User: The target is the ferredoxin component of a benzene 1,2-dioxygenase system from Leptospiraceae, possibly just one domain of it. The binder is a nanobody, numbered sequentially along its chain.

Target: MSFRKLAKLSEIENGKVKVIETRYNRIGITSLDGNIYAFEDVCTHDGEAISEGELCGDVITCPRHEAQFSIKTGKALCMPAVENLPVYPVRIVDDSVEVDLED

Starting nanobody: QVQLQESGGGLVQAGSSLRLACAATGSTSNILNMGWYRQAPGKQRGMVAIIWRAGVTQYADSVKGRFTISRDNAKNTVYLQMNSLKPEDTATYYCHALKGPYDGYYNETEHYWGQGTQVTVSS

Backbone model:
Amino acid sequence: MSFRKLAKLSEIENGKVKVIETRYNRIGITSLDGNIYAFEDVCTHDGEAISEGELCGDVITCPRHEAQFSIKTGKALCMPAVENLPVYPVRIVDDSVEVDLED
Amino acid sequence: QVQLQESGGGLVQAGSSLRLACAATGSTSNILNMGWYRQAPGKQRGMVAIIWRAGVTQYADSVKGRFTISRDNAKNTVYLQMNSLKPEDTATYYCHALKGPYDGYYNETEHYWGQGTQVTVSS
Repeated sequence: MSFRKLAKLSEIENGKVKVIETRYNRIGITSLDGNIYAFEDVCTHDGEAISEGELCGDVITCPRHEAQFSIKTGKALCMPAVENLPVYPVRIVDDSVEVDLED
Repeated sequence: QVQLQESGGGLVQAGSSLRLACAATGSTSNILNMGWYRQAPGKQRGMVAIIWRAGVTQYADSVKGRFTISRDNAKNTVYLQMNSLKPEDTATYYCHALKGPYDGYYNETEHYWGQGTQVTVSS
């Protein structure tokens, strides 16, 4: 378990994806219905950034091949996606968004 | 369990103000944020304003500058001051609370909703 501060709450807008690059990861963070979710910014179908895709509710759609994923669970929801999107535990400490990047 | 009770809705003319209140009772420890959501007929429920335990606030773009969320920590009550109301603000307004688990690993949260209060803004 390795929680790291990646953002402040004030940087996270509802329904929008904030992208945070770390040494080893590219993390998308978004707020939905007052919850904060963190996921790997990668479409598991084609390897492109998923954060540029359309976010409708809790479903993000890959911009190139329309693979769809739940950002809450990471579950691949339709073809062509078959691998789930990596999602990460989040905690809120004061005004900081911390994400467990488990190494 | 958390119970949420809204009050303050009503019918007003465009340009008027209203103040909504939401009181939280029950097991209110570890509430991470509270806020207001609204739903007009035939539309999806949308976020209006959220206030986090640390005091950080978030607003929908459509209400920025007109609505203000605040909290009375001693009473576990949040308020929504709605100024310069427009007909498009007409909706059922729902209070919402997000309750987190005890400290540690947080991927499971609980959502609590009020019954809703109607705000109708006539032109």

Where is the site?

Model: It includes the target's helical L9 and S10, strand residues S31, N35, I36 and V90 to I92, and nearby loop residues such as D33 and G34. All structures and binding effects here come from computer models, not measurements.

User: The first trial makes L98->I and Y105->Q in CDR3. The starting nanobody has no reliable pose, so neither has known contacts. Do we lose predicted affinity?

Model: No, we are predicted to gain it, and this becomes the working design. I98 rests against target G34, while Q105 grazes target F3 and V90. Either mutation could be responsible.

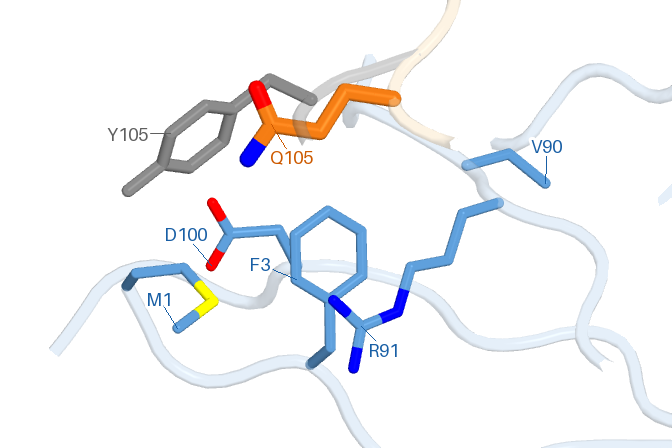
Y105->Q near target F3, V90 and R91, with the old side chain gray, the new one orange and the target blue. Only one of the repeated predictions is pictured each time, with dashes for its possible hydrogen bonds; the text counts only contacts that most of the models share.

User: CDR3's G100 has no steady contact. Would G100->S be expected to raise or lower binding?

Model: Raise it, most likely, so it stays. S100 makes no steady contact either, but binder I50 now meets target D33, and binder G104 forms a backbone hydrogen bond with target I92. Serine, being less flexible, may steady the loop.

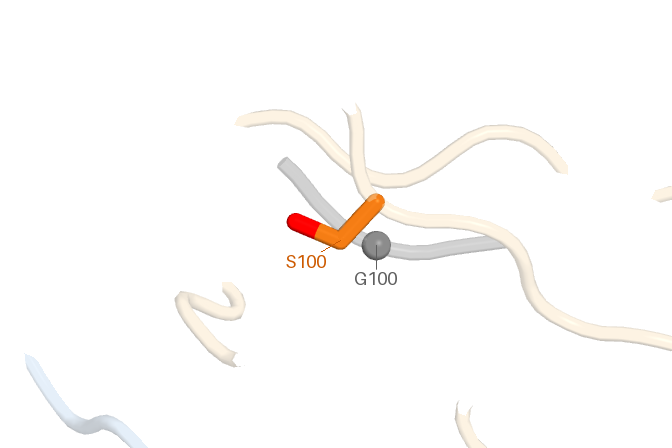
G100->S, with no target residue near enough to draw.

User: CDR2's V56 lies against target L9 and S10. Does V56->L undermine the working design?

Model: Yes, severely, in the prediction. Leucine touches the same residues, but binder A54 loses target D95 and binder Q58 loses its hydrogen bond to target S31. The longer side chain may push CDR2 away.

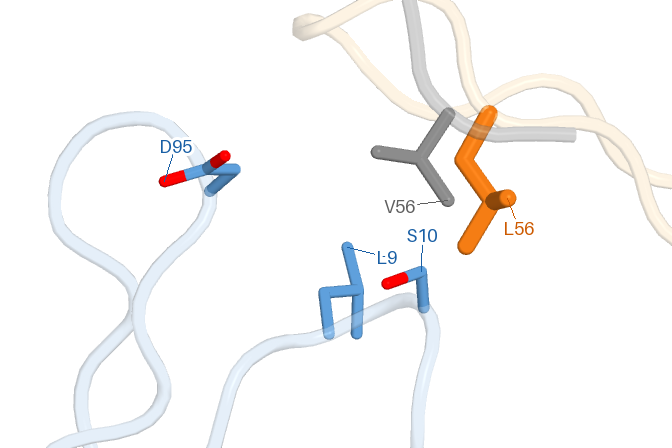
V56->L beside target L9, S10 and D95.

User: G104 has that backbone bond to target I92. Does G104->W improve modelled binding?

Model: No, predicted binding declines sharply, and no reliable pose remains. Such a close backbone approach probably leaves little room for tryptophan.

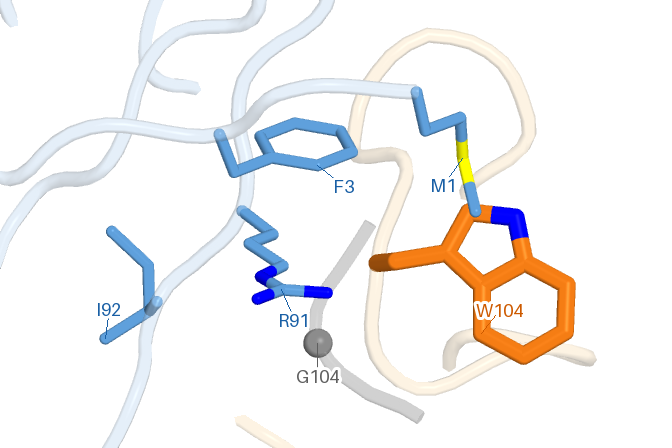
G104->W overlaid on the earlier pose, near target F3, R91 and I92.

User: Next come W52->V, G104->M, Q105->W and Y106->G. On the target, W52 contacts L9, G34 and I36, G104 bonds to I92, and Q105 grazes F3, V90 and R91. Y106 contacts target N35, I36 and I92, and bonds backbone to backbone with V90. Is the predicted hold reduced?

Model: Yes, the modelled hold is far weaker, with no dependable pose. Two contacting aromatic side chains vanish while bulk appears elsewhere, so no single mutation can be blamed.

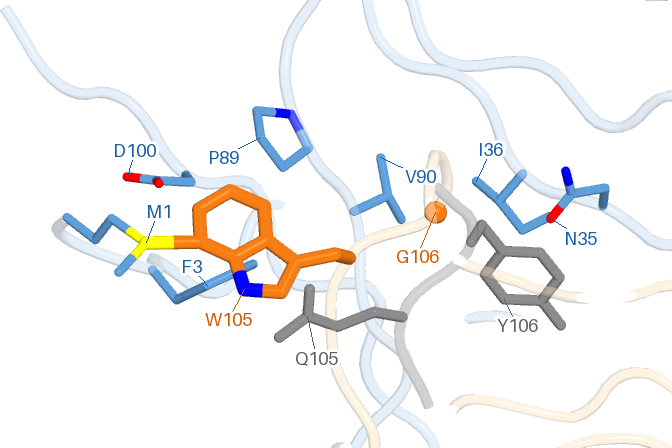
Y106->G and Q105->W near target F3, N35, I36 and V90.

User: If we make only W52->F, at that contact with target L9, G34 and I36, are we expected to lose affinity?

Model: No, computed affinity rises, and F52 joins the working design. It keeps target L9 and I36 but leaves G34. The smaller ring may fit this hydrophobic patch more comfortably.

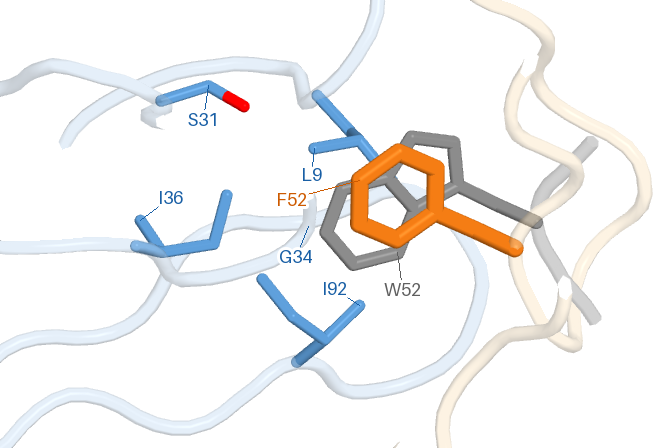
W52->F among target L9, G34, I36 and I92.

User: Now R53->S, P101->L, Y106->L and E108->D. Only Y106 has steady contacts, with target N35, I36, V90 and I92. Would predicted binding rise or fall?

Model: It would likely rise, and all four carry forward. L106 keeps the backbone bond and nestles against target I36, V90 and I92, a greasy surface suited to leucine. The other three still lack steady contacts. Binder F52 shifts from target I36 to I92, and binder D103 gains a salt bridge with target R91. This trial alone cannot divide the credit.

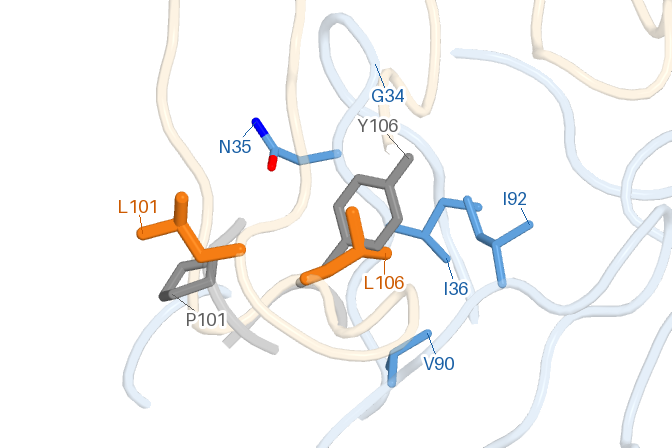
Y106->L and P101->L, with target N35, I36, V90 and I92.

User: CDR3's T109 only brushes target N35. Does T109->G undermine modelled binding?

Model: Yes, it is predicted to. Glycine loses that touch, and binder L106 trades packing against target V90 for N35, although binder N107 gains a hydrogen bond to V90's backbone. Threonine may help keep the loop in position.

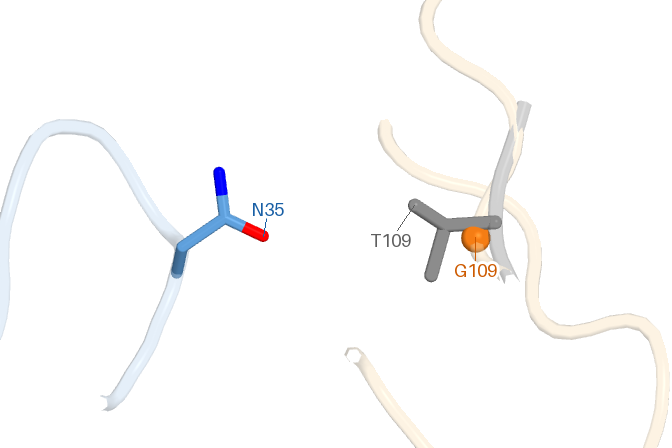
T109->G beside target N35.

User: Consider A54->R, Q58->T, I98->N and D103->Y. On the target, A54 touches D95, Q58 hydrogen-bonds to S31 and I12's backbone, I98 touches G34, and D103 pairs with R91. Is computed binding improved?

Model: No, it is expected to be much worse, and the model finds no convincing pose. Tyrosine cannot supply the salt bridge and threonine may be too short for Q58's bonds, but the effects are inseparable.

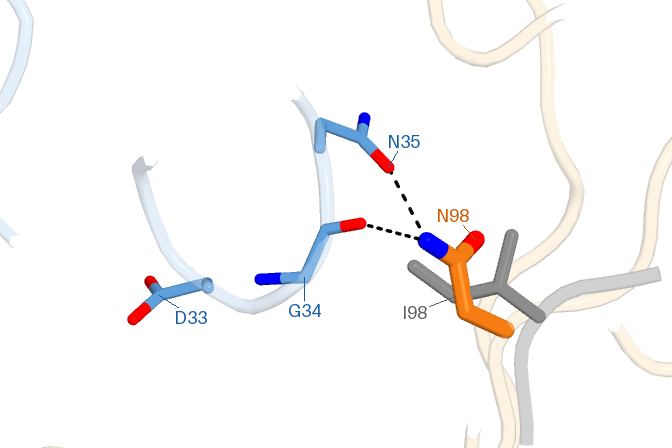
I98->N near target D33, G34 and N35.

User: F52 contacts target L9 and I92, while L106 covers target I36, V90 and I92. Do F52->R and L106->V loosen the modelled hold?

Model: Yes, the predicted hold weakens greatly, with no settled pose. Arginine brings charge to a hydrophobic patch and valine has less reach, and either could matter.

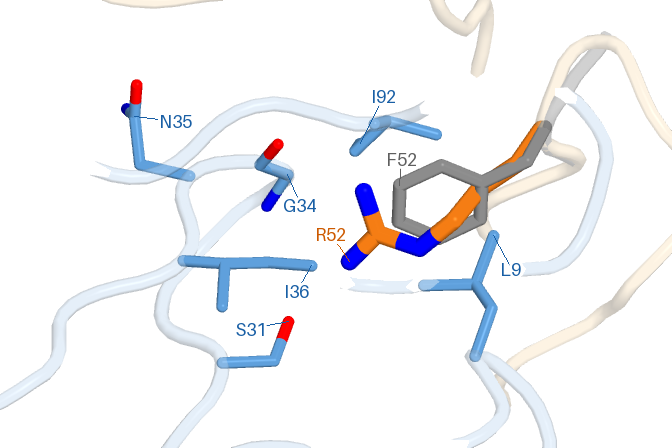
F52->R overlaid on the earlier pose, near target L9, I36 and I92.

User: With F52->I and V56->F, changing the contacts with target L9 and I92 and with target L9 and S10 respectively, do we lose computed affinity?

Model: Yes, predicted affinity plunges and the pose becomes uncertain. Both positions stay hydrophobic, which suggests that shape matters too.

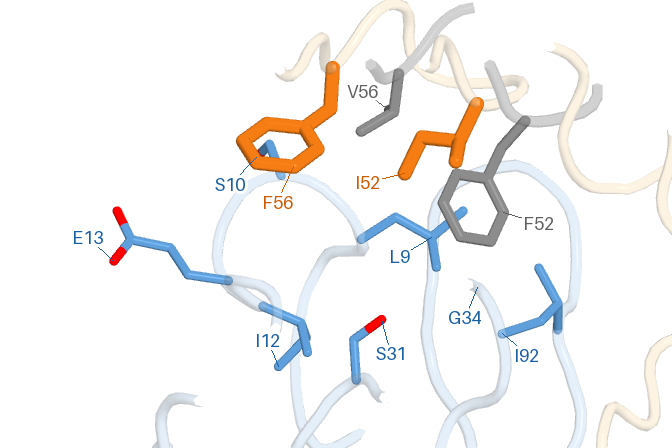
F52->I and V56->F around target L9, S10 and I92.

User: L106 sits against target I36, V90 and I92. Would L106->Y alone be expected to raise or lower binding?

Model: Lower it, the model predicts. Tyrosine keeps the backbone bond but packs against target N35 instead of V90. Binder F52 slips from target I92 back to I36, V56 loses target S10, and Q105 loses target R91, though N107 gains target P89. The larger ring seems to displace its neighbours, so leucine probably contributed to the earlier gain.

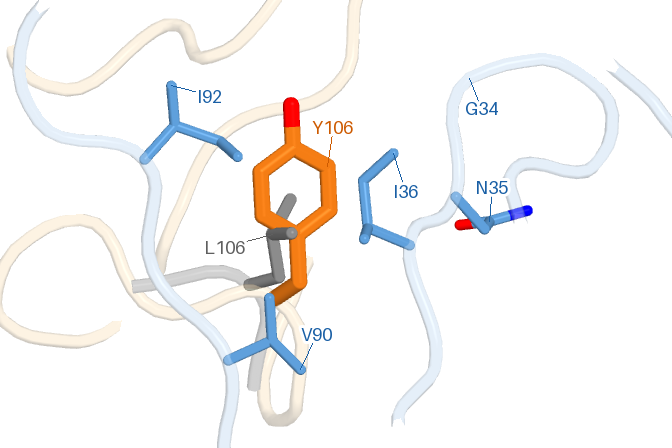
L106->Y among target N35, I36, V90 and I92.

User: I50 rests on target D33, and L106 on target I36, V90 and I92. Do I50->T and L106->R undermine the working design?

Model: Yes, heavily, in the model, which gives no trustworthy pose. Burying arginine's charge could be costly, as could shrinking I50.

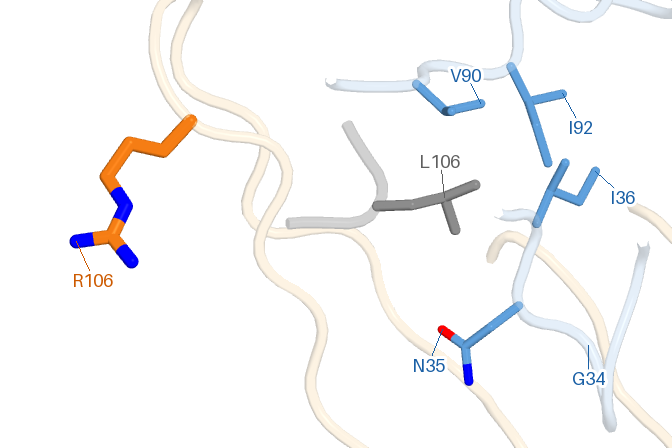
L106->R overlaid on the earlier pose, near target I36, V90 and I92.

User: Is predicted binding improved by I50->Q and G104->V, at the contact with target D33 and the backbone bond to target I92?

Model: No, computed binding drops steeply, without a clear pose. Valine may crowd the backbone bond, though glutamine could also contribute.

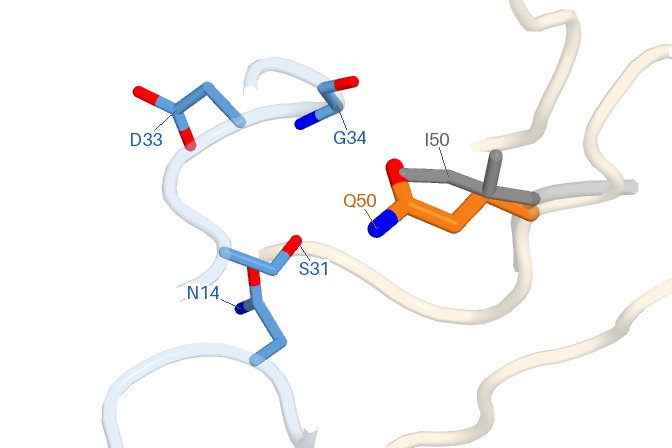
I50->Q near target N14, S31, D33 and G34.

User: Next are N33->D, D103->Y, G104->K and L106->I. Binder N33, in CDR1, hydrogen-bonds to target G34's backbone. The others engage target R91, I92 and the I36/V90/I92 patch, respectively. Is the modelled hold reduced?

Model: Yes, greatly, by prediction, and no firm pose emerges. Among several possible causes, aspartate cannot donate a hydrogen bond as asparagine does, and the salt bridge partner is gone.

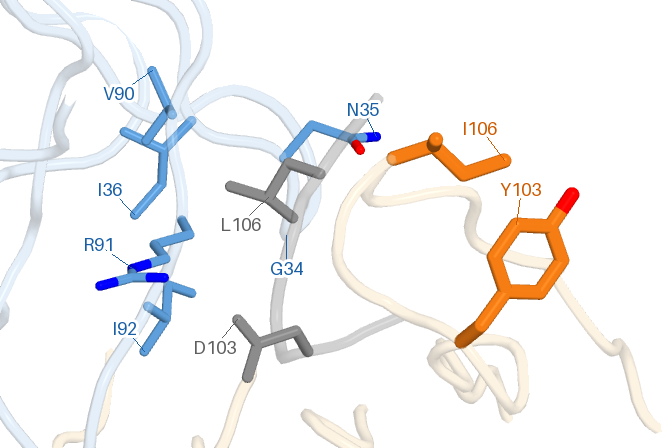
L106->I and D103->Y overlaid on the earlier pose, near target I36, V90, R91 and I92.

User: H96 just skims target D33. If we make H96->N, are we expected to lose affinity?

Model: No, predicted affinity is about the same. Asparagine makes no steady contact, so that touch seems dispensable. The working design keeps H96.

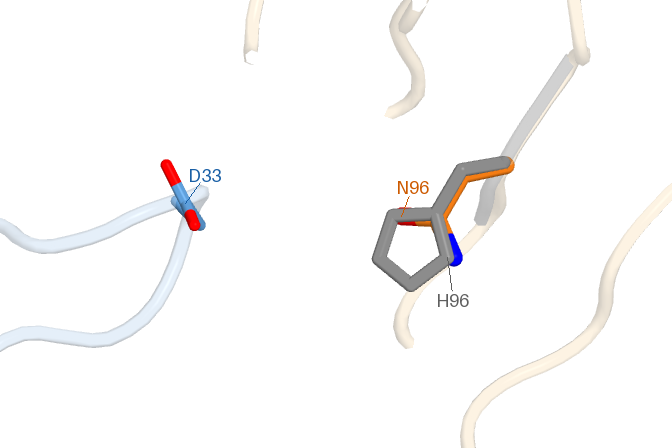
H96->N beside target D33.

User: Now F52->W, V56->I, D103->N and L106->P. On the target, F52 contacts L9 and I92, V56 contacts L9 and S10, D103 pairs with R91, and L106 covers I36, V90 and I92. Would predicted binding rise or fall?

Model: Fall a long way, most likely. W52 contacts target L9, G34 and I36, and I56 keeps valine's partners. Neutral N103 loses the salt bridge, and Q105 leaves target F3. P106 touches target V90 and R91 without the backbone bond, plausibly because proline lacks an amide hydrogen. Any of these could contribute.

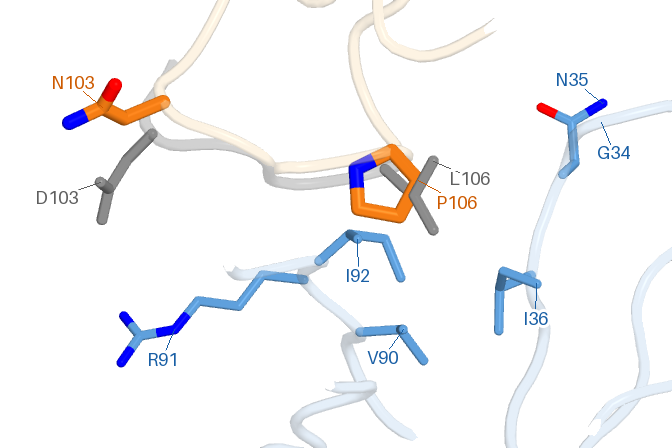
L106->P and D103->N near target I36, V90, R91 and I92.

User: Take V56->I, G104->I, L106->I and H111->S. On the target, V56 touches L9 and S10, G104 bonds to I92, L106 covers I36, V90 and I92, and H111 grazes N35. Do these undermine modelled binding?

Model: Yes, the predicted loss is large. I56 keeps its partners, I104 touches target R91, I106 only skims target V90 and R91, and S111 has no steady contact. Both CDR3 backbone bonds and the salt bridge disappear, as do A54's contact with target D95 and Q105's with target F3, though T109 gains a hydrogen bond to target N35. Branching next to the backbone may pry CDR3 off the strand.

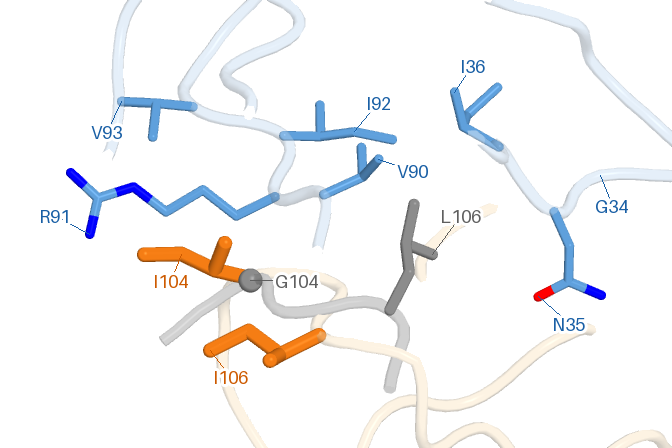
L106->I and G104->I near target I36, V90, R91 and I92.

User: Which design is best overall, and what does this target want?

Model: The design from the seventh trial, carrying W52->F, R53->S, L98->I, G100->S, P101->L, Y105->Q, Y106->L and E108->D. It is predicted to bind far better than the start, with moderate confidence in its interface.

Final nanobody: QVQLQESGGGLVQAGSSLRLACAATGSTSNILNMGWYRQAPGKQRGMVAIIFSAGVTQYADSVKGRFTISRDNAKNTVYLQMNSLKPEDTATYYCHAIKSLYDGQLNDTEHYWGQGTQVTVSS

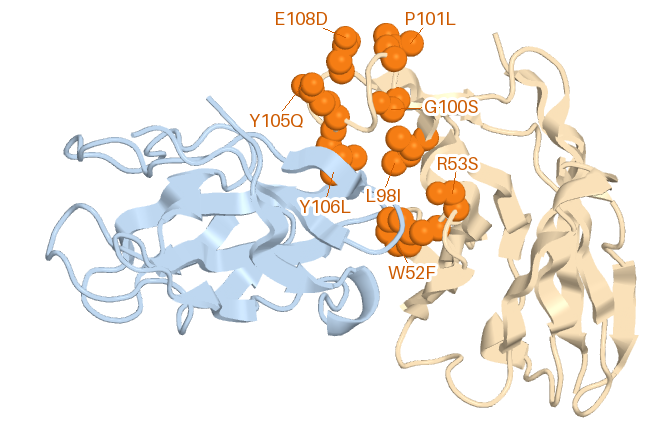
The final complex, with the target pale blue, the binder pale orange and side chains changed from the start as orange spheres.

The predictions favor a CDR3 lying along the target's V90 to I92 strand, with backbone bonds from G104 and L106, and an acidic residue at 103 facing target R91. They favor moderately sized hydrophobic side chains: leucine at 106 over tyrosine, phenylalanine at 52 over tryptophan, and valine at 56 over leucine, covering target I36, V90, I92 and L9.

Around this core, the binder's N33 and I98 meet target G34, I50 and framework Y37 meet target D33, framework M47 meets target N14, and Q58 bonds to target I12 and S31, though none is tested alone. S100 and T109 seem to help indirectly.

The predictions argue against bulk at 104, lengthening 56 and glycine at 109. Charge at 52 or 106, other replacements of L106 and removal of D103's charge also look unfavorable, but that evidence comes only from combined mutations.